The starting design is a 77-residue minibinder of three helices, set against a largely helical surface of its target, a MazG-like nucleotide pyrophosphohydrolase from an unclassified Caudoviricetes virus.

Target sequence, possibly a single domain of the protein: MTDLKPQMREITDEVERTTEPDSADRATTRARIVLDMFYDGVTAAPETAIADCIADLMHLAAERELDFEMIIQAASRTWSDELEEWGDRDAQ

Starting binder sequence: SGAALMAAYQSAKGVKDPKTRSIGLRIILNLFKYLLLKRRAARLKKQGAPQAAIKKTESMAAETMRKIKEDLDKLPD

Predicted structure:
Amino acid sequence: MTDLKPQMREITDEVERTTEPDSADRATTRARIVLDMFYDGVTAAPETAIADCIADLMHLAAERELDFEMIIQAASRTWSDELEEWGDRDAQ
Amino acid sequence: SGAALMAAYQSAKGVKDPKTRSIGLRIILNLFKYLLLKRRAARLKKQGAPQAAIKKTESMAAETMRKIKEDLDKLPD
């Protein structure tokens, strides 16, 4: 535990140095951390944690009078675009 | 790397001192914000968005990195 500061400094420097704006590895890691932090304490199965998070987002969309189906379509398009873009970049 | 980010998160999560744990977790969350802002700026550039919107997003990323560095200094040696 006394090593936290250098570890945090190292990851911060790595993130700041990165020329690519994002990646599948980073996006996946962020999602895993969010689910671990907020949803893991009540579920053991990853699909259950994902479903709980999505349900919370559906409640928020309803509160804000947003069309969740349109949000999902936009998210799917972004996901497909990023799979192609990041796949092409990784192949170079 | 995602692995390094996950390892840093697990280290912070395991800290027993509540103040240090809170600062470490805040650094992780602000690293998330920084990465998401960089992703947004890149997307705006590809879409041909106005330069003002791109610069605003980049400025928010830079401010987020500044806050991370402030929090790094607060961590105990």
């Amino acid at each position: 535990m006394t090593d936290l500061k250098p570890q945090m400094r190292e990851i911060t420097d790595e993130v700041e140095r990165t020329t690519e704006p994002d990646s599948a590895d980073r996006a996946t890691t962020r999602a895993r951390i969010v689910l671990d932090m907020f949803y893991d304490g009540v579920t053991a199965a990853p699909e259950t944690a994902i479903a709980d998070c999505i349900a919370d987002l559906m409640h928020l969309a309803a509160e804000r009078e947003l069309d969740f189906e349109m949000i999902i379509q936009a998210a799917s398009r972004t996901w497909s675009d990023e799979l192609e873009e990041w796949g092409d970049r990784d192949a170079q | 790397s995602g692995a390094a980010l996950m390892a840093a998160y697990q280290s912070a999560k395991g800290v027993k001192d509540p103040k240090t744990r809170s600062i470490g977790l805040r650094i992780i969350l602000n690293l998330f914000k920084y990465l998401l802002l960089k992703r947004r700026a890149a997307r705006l550039k590809k879409q041909g968005a106005p330069q003002a919107a791109i610069k605003k997003t980049e400025s928010m990323a830079a401010e987020t990195m500044r806050k991370i560095k402030e929090d790094l200094d607060k961590l105990p040696d």

The binder's first helix lies across target Gln7, Met8, Ile11, Thr29 and Ile33 and reaches Asp36 and Met37. Its second runs from target Met8 and Met37 past Val15 and Arg30 to salt bridges with Glu82 and Glu85. Its third helix and tail follow the target from Glu16 back to Leu4 and Lys5.

Every structure here, and every gain, loss or lack of change, is computed rather than measured. Each mutant is compared with the parent, the best design up to that point.

## Mutant 1: Ala42Glu

Ala42Glu, in the binder's second helix, is predicted to be harmful. Alanine rests against Pro21 in a target loop, and glutamate keeps that contact without finding a new partner. A charge may be poorly suited beside the proline ring and the acidic target Asp22, though the contacts themselves show no cause. The parent keeps Ala42.

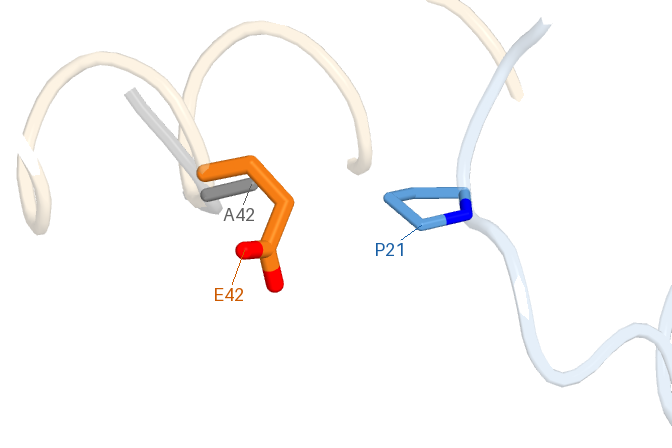
Ala42Glu beside target Pro21, with the old side chain in gray, the new one in orange and target residues in blue. Only one of the repeated predictions is pictured each time, with dashes for its possible hydrogen bonds; the discussion ignores those that don't recur across predictions.

## Mutant 2: Ala8Lys

The prediction for Ala8Lys is neutral. Like alanine, the lysine in the first helix touches target Gln7 and Met8, and it also reaches Ile11 and forms a salt bridge with Glu10. Nearby contacts shift, and binder Ala7 loses its backbone hydrogen bond to target Gln7. These changes may cancel, and the mutation is not kept.

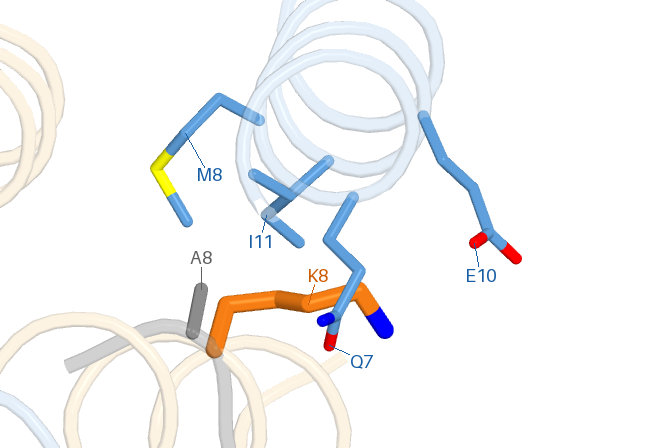
Ala8Lys with target Gln7, Met8, Glu10 and Ile11.

## Mutant 3: Leu5Phe and Leu75Gly

Together, Leu5Phe and Leu75Gly are predicted to be deleterious. In the first helix, phenylalanine keeps leucine's contact with target Ile11 but trades Thr29 for Val15 and Arg26. In the tail, Leu75 covers target Leu4, Lys5 and Met8 and makes a backbone hydrogen bond to Lys5, whereas glycine only grazes Lys5. Losing that nonpolar cover is a plausible cause, but the mutations are not separated here. Both are dropped.

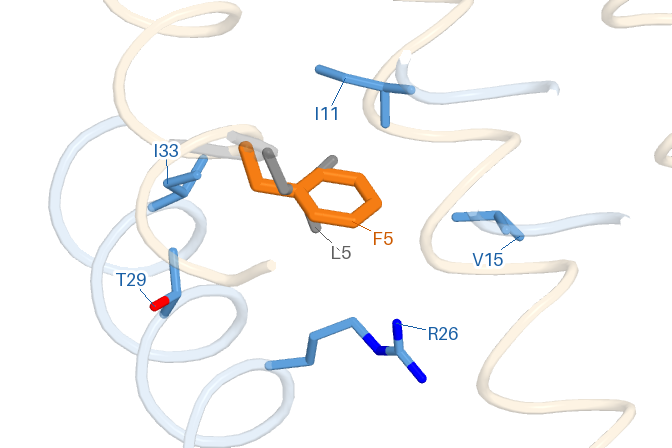
Leu5Phe with target Ile11, Val15, Arg26, Thr29 and Ile33.

## Mutant 4: Gly2Tyr and Ile68Leu

The mutant carrying Gly2Tyr and Ile68Leu is predicted to be severely harmful. At the start of the first helix, glycine's backbone hydrogen bond to target Asp25 gives way to a ring lying against Asp25 and Thr29. In the third helix, leucine touches target Thr12 just as isoleucine does. Binder Met6, Ala7 and Leu35 also lose contacts, so the bulky tyrosine may be unseating the binder, although Leu68 could share the blame. The parent stands.

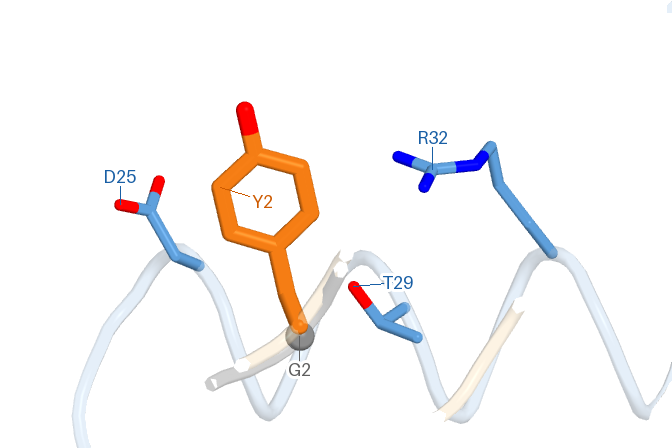
Gly2Tyr with target Asp25, Thr29 and Arg32.

## Mutant 5: Leu31Phe and Arg39Gln

Leu31Phe with Arg39Gln, both in the second helix, is predicted to be harmless. The phenylalanine stays on target Ile11 and exchanges Val15 for Met8 and Thr12. Glutamine, lying by target Pro21 and Asp22, gives up arginine's salt bridge to Glu82 but also removes a positive charge from beside target Arg30. Lost attraction and relieved repulsion may balance. Neither mutation is carried forward.

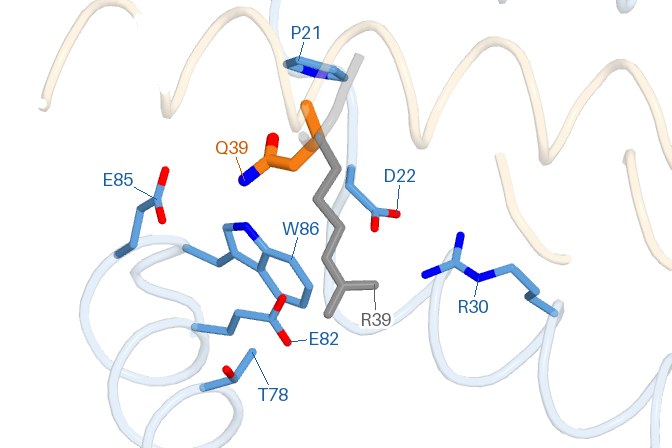
Arg39Gln with target Pro21, Asp22, Arg30, Thr78, Glu82, Glu85 and Trp86.

## Mutant 6: Leu75Asp

On its own, Leu75Asp is predicted to be deleterious. The backbone hydrogen bond to target Lys5 survives, but leucine's packing against Leu4, Lys5 and Met8 disappears, as does the salt bridge from binder Asp77 to that lysine. As with the glycine mutant, the likely lesson is that this patch needs a nonpolar side chain, even with a positive charge close by. Leu75 stays.

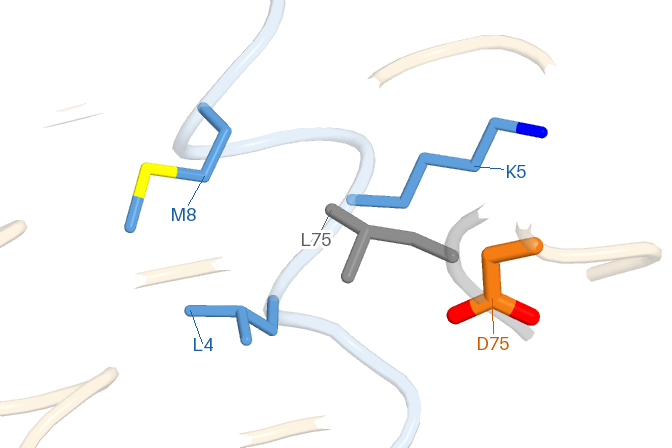
Leu75Asp with target Leu4, Lys5 and Met8.

## Mutant 7: Gly2Ser and Leu35Gln

Gly2Ser combined with Leu35Gln is predicted to be beneficial. Where glycine bonds to target Asp25 through its backbone, serine hydrogen-bonds to Asp25 and also touches Thr29. In the second helix, glutamine leaves leucine's contacts with target Val15 and Arg26 and hydrogen-bonds to Arg30, while binder Tyr34 gains contact with target Glu16.

Both new side chains are polar and meet charged partners, which may explain the gain, but neither can be credited alone. This mutant becomes the parent.

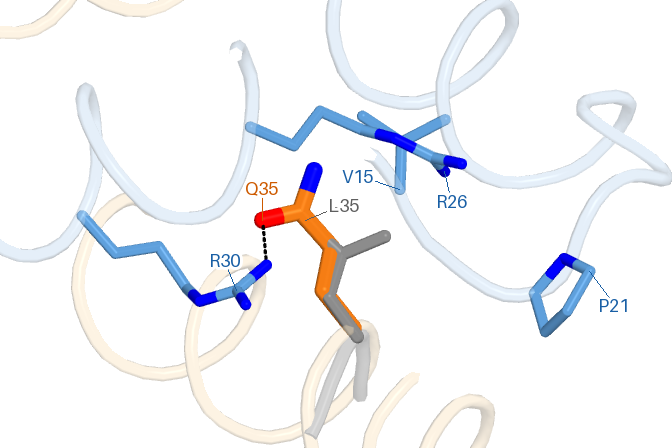
Leu35Gln with target Val15, Pro21, Arg26 and Arg30.

## Mutant 8: Asp73Tyr

Asp73Tyr, in the third helix, is predicted to be neutral. Aspartate only brushes target Lys5 and Arg9. The tyrosine mutant makes a backbone hydrogen bond to Lys5, but its ring finds no steady packing. The position seems too peripheral for this change to matter, and Asp73 is retained.

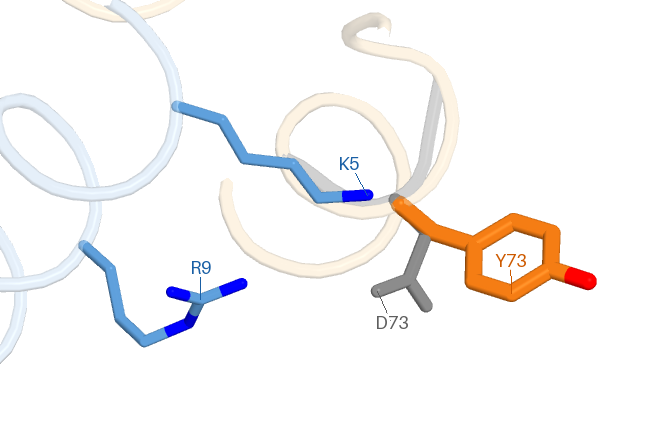
Asp73Tyr near target Lys5 and Arg9.

## Mutant 9: Tyr9Leu and Leu25Met

A harmful effect is predicted for Tyr9Leu with Leu25Met. Tyr9, in the first helix, spans target Ile33, Asp36 and Met37 and hydrogen-bonds to Asp36; leucine reaches only Ile33. In the second helix, Leu25 just skims target Met37, and methionine makes no lasting contact.

The binder also loses the Lys13 salt bridge to target Asp36 and the Leu29 contact with target Met37. Tyrosine probably anchors this corner with its ring and hydroxyl, though its mutation is not tested alone. The pair is discarded.

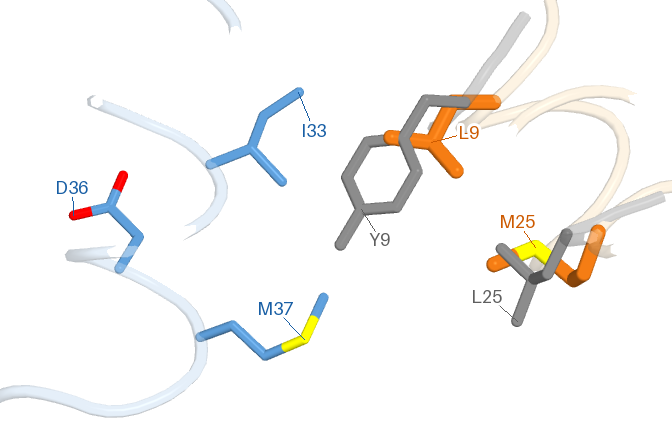
Tyr9Leu and Leu25Met with target Ile33, Asp36 and Met37.

## Mutant 10: Ile28Leu and Leu75Ile

Swapping isomers with Ile28Leu and Leu75Ile is predicted to be harmless. Binder residue 28, in the second helix, moves from target Met8 to Ile33, and its neighbor Ile27 also leaves Met8. Ile75 reproduces leucine's contacts with target Leu4, Lys5 and Met8, backbone hydrogen bond included, consistent with a need for nonpolar bulk more than an exact shape. The parent is unchanged.

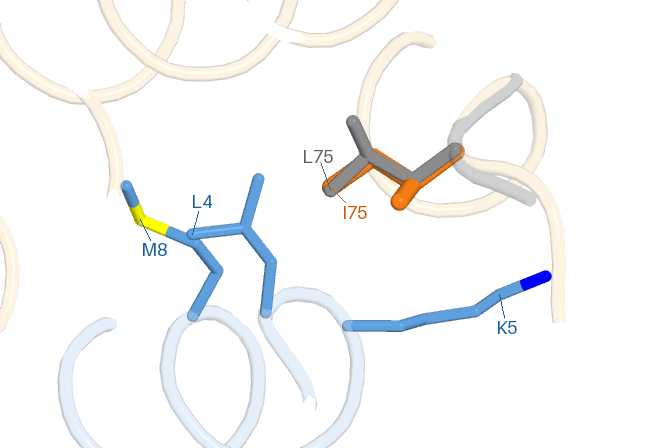
Leu75Ile with target Leu4, Lys5 and Met8.

## Mutant 11: Lys13Arg and Leu72His

Lys13Arg and Leu72His together give a neutral prediction. Arginine preserves the first helix's salt bridge to target Asp36. In the third helix, histidine keeps leucine's contacts with target Met8, Arg9 and Thr12 and adds a hydrogen bond to Thr12, while binder Leu75 slips off target Leu4. The new bond may only repay the cost of burying a more polar group. Neither mutation is adopted.

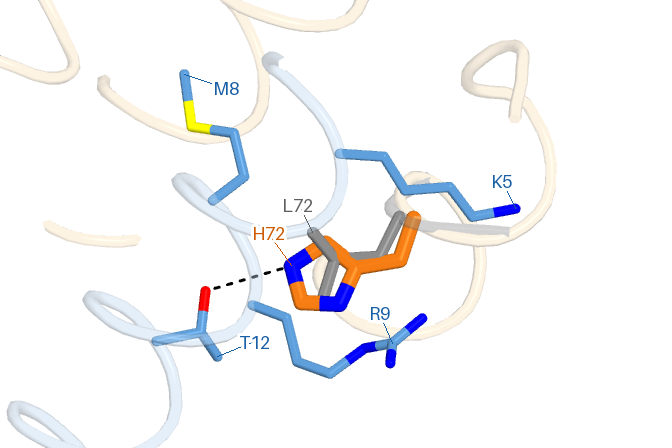
Leu72His with target Lys5, Met8, Arg9 and Thr12.

## Mutant 12: Ala12Met

Ala12Met is predicted to be neither helpful nor harmful. Alanine, in the first helix, is only marginally in contact with target Leu4 and Met8, and the longer methionine comes no closer to engaging them. Small gains and losses appear elsewhere, but the extra bulk apparently has no pocket to fill. The parent keeps alanine.

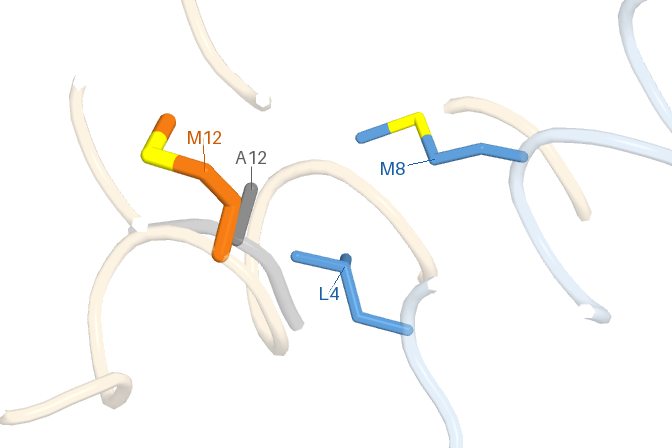
Ala12Met near target Leu4 and Met8.

## Mutant 13: Lys69Arg

In the third helix, Lys69Arg is predicted to be harmless. Arginine holds lysine's salt bridge to target Glu16, adds one to Asp13 and leans against Thr12. Salt bridges near the solvent often contribute little, since water competes for both partners, and that may be why the richer network brings no gain. Lys69 remains.

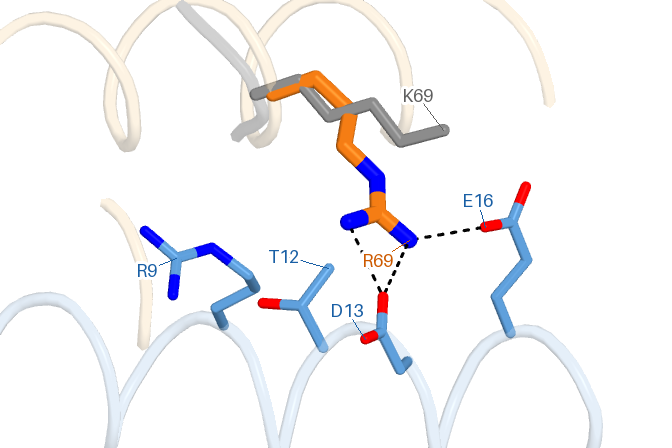
Lys69Arg with target Arg9, Thr12, Asp13 and Glu16.

## Mutant 14: Ser11Thr

A neutral effect is predicted for Ser11Thr, in the first helix. Both residues carry a hydroxyl and hydrogen-bond to target Gln7. Threonine, with its extra methyl group, also touches target Thr2 and Leu4, seemingly too small an addition to count. The mutation is not retained.

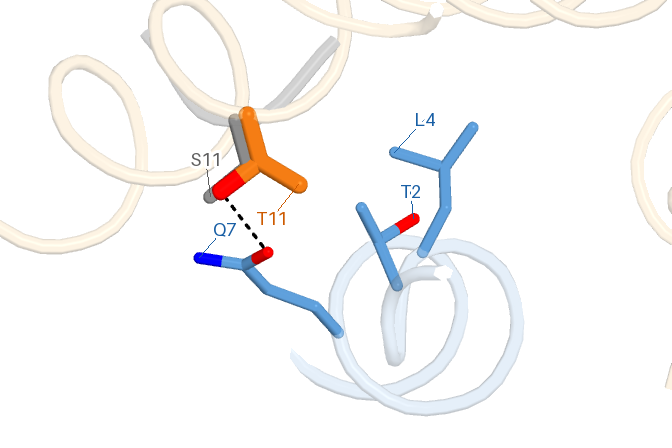
Ser11Thr with target Thr2, Leu4 and Gln7.

## Mutant 15: Lys38His and Leu75Met

The pair Lys38His and Leu75Met is predicted to be harmless. Binder residue 38, in the second helix, hardly reaches target Pro21 as either lysine or histidine. Methionine covers target Leu4, Lys5 and Met8 as leucine does and keeps the backbone hydrogen bond, again suggesting that various sizeable nonpolar residues serve here. The parent carries on without either mutation.

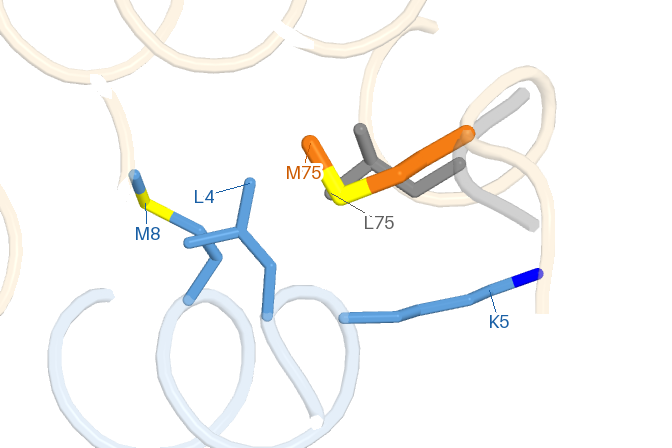
Leu75Met with target Leu4, Lys5 and Met8.

## Mutant 16: Thr20Gln

Thr20Gln is predicted to be neutral. Both side chains sit in the second helix at the fringe of the interface, scarcely meeting target Leu4. Binder Val15 picks up a contact with that leucine, to no evident advantage, and Thr20 stays.

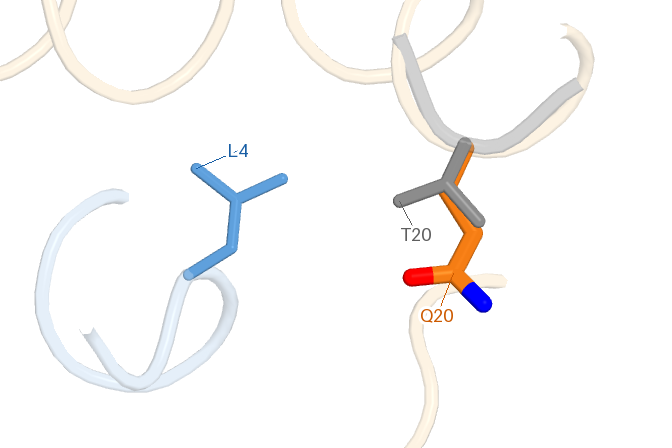
Thr20Gln near target Leu4.

## Mutant 17: Gln35Ile

For Gln35Ile, the predicted effect is neutral. The hydrogen bond to target Arg30 is replaced by packing against Val15, Asp22 and Arg26, much like that of the original leucine. Binder Ser2 leaves target Thr29 and bonds to the backbone of Arg26.

Position 35 thus seems to accept either polar or nonpolar contacts. This hints that Ser2 matters to the earlier gain, though isoleucine is not leucine and the comparison is indirect. Gln35 is kept.

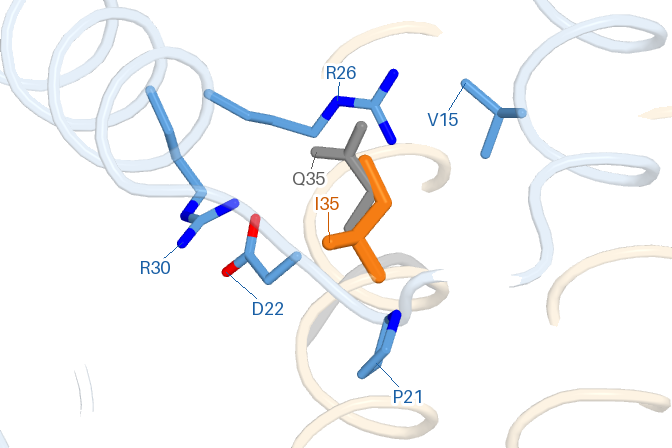
Gln35Ile with target Val15, Pro21, Asp22, Arg26 and Arg30.

## Mutant 18: Phe32Leu

Phe32Leu, in the middle of the second helix, is predicted to be helpful. In the parent, phenylalanine lies against target Arg30 and Val34. Leucine keeps Arg30 and meets Ile33 in place of Val34, while binder Leu29 gains contact with target Phe38. The smaller side chain may let the helices settle together more comfortably. The mutation is carried forward.

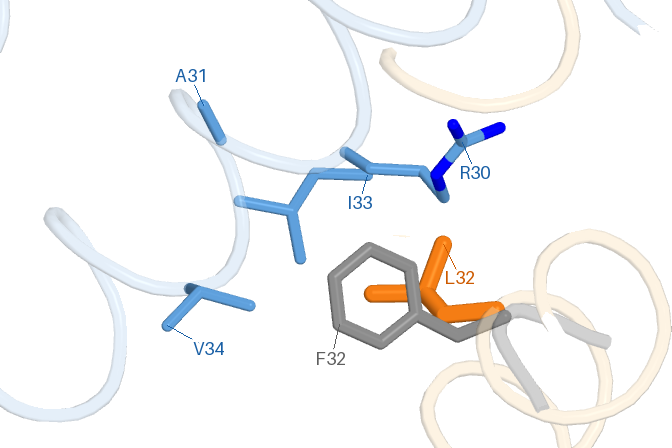
Phe32Leu with target Arg30, Ala31, Ile33 and Val34.

## The resulting design

The best design overall carries Gly2Ser, Phe32Leu and Leu35Gln. It is predicted to be far better than the start, and its interface is modelled with confidence.

Final binder sequence: SSAALMAAYQSAKGVKDPKTRSIGLRIILNLLKYQLLKRRAARLKKQGAPQAAIKKTESMAAETMRKIKEDLDKLPD

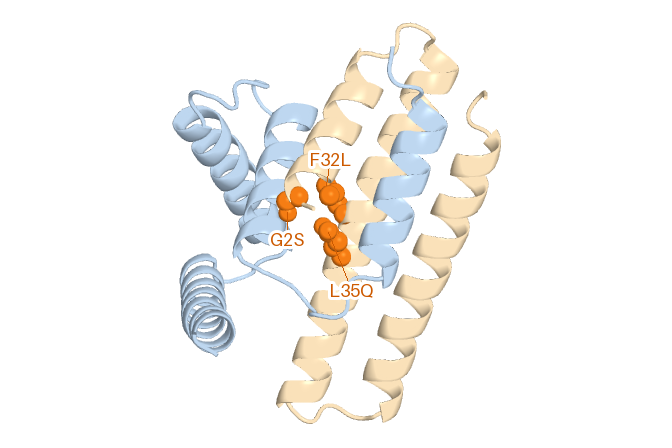
The final complex, with the target in pale blue, the binder in pale orange and the side chains that differ from the start as orange spheres.

## What the predictions favor

The modelled interface rests on nonpolar side chains covering target Met8, Ile11, Val15, Ile33 and Met37, supplied by binder residues including Leu5, Met6, Ile28, Leu29 and Leu31. Fit appears to matter more than size, since leucine is favored over phenylalanine at binder position 32. Position 75 needs a sizeable nonpolar residue against target Leu4, Lys5 and Met8: leucine, isoleucine and methionine all appear to serve. At binder position 9, the predictions lean toward tyrosine, which both covers target Met37 and bonds to Asp36.

Around this core, they favor a small polar serine at binder position 2, facing target Asp25, alongside glutamine or isoleucine at position 35. Lysine or arginine suits binder positions 13 and 69, opposite target Asp36 and Glu16, but extra salt bridges and added bulk at the rim bring no predicted gain.

The predictions argue against acidic residues at binder positions 42 and 75. Less certainly, because each comes paired with another mutation, they also argue against a large ring at position 2, a shorter side chain at position 9 and glycine at position 75.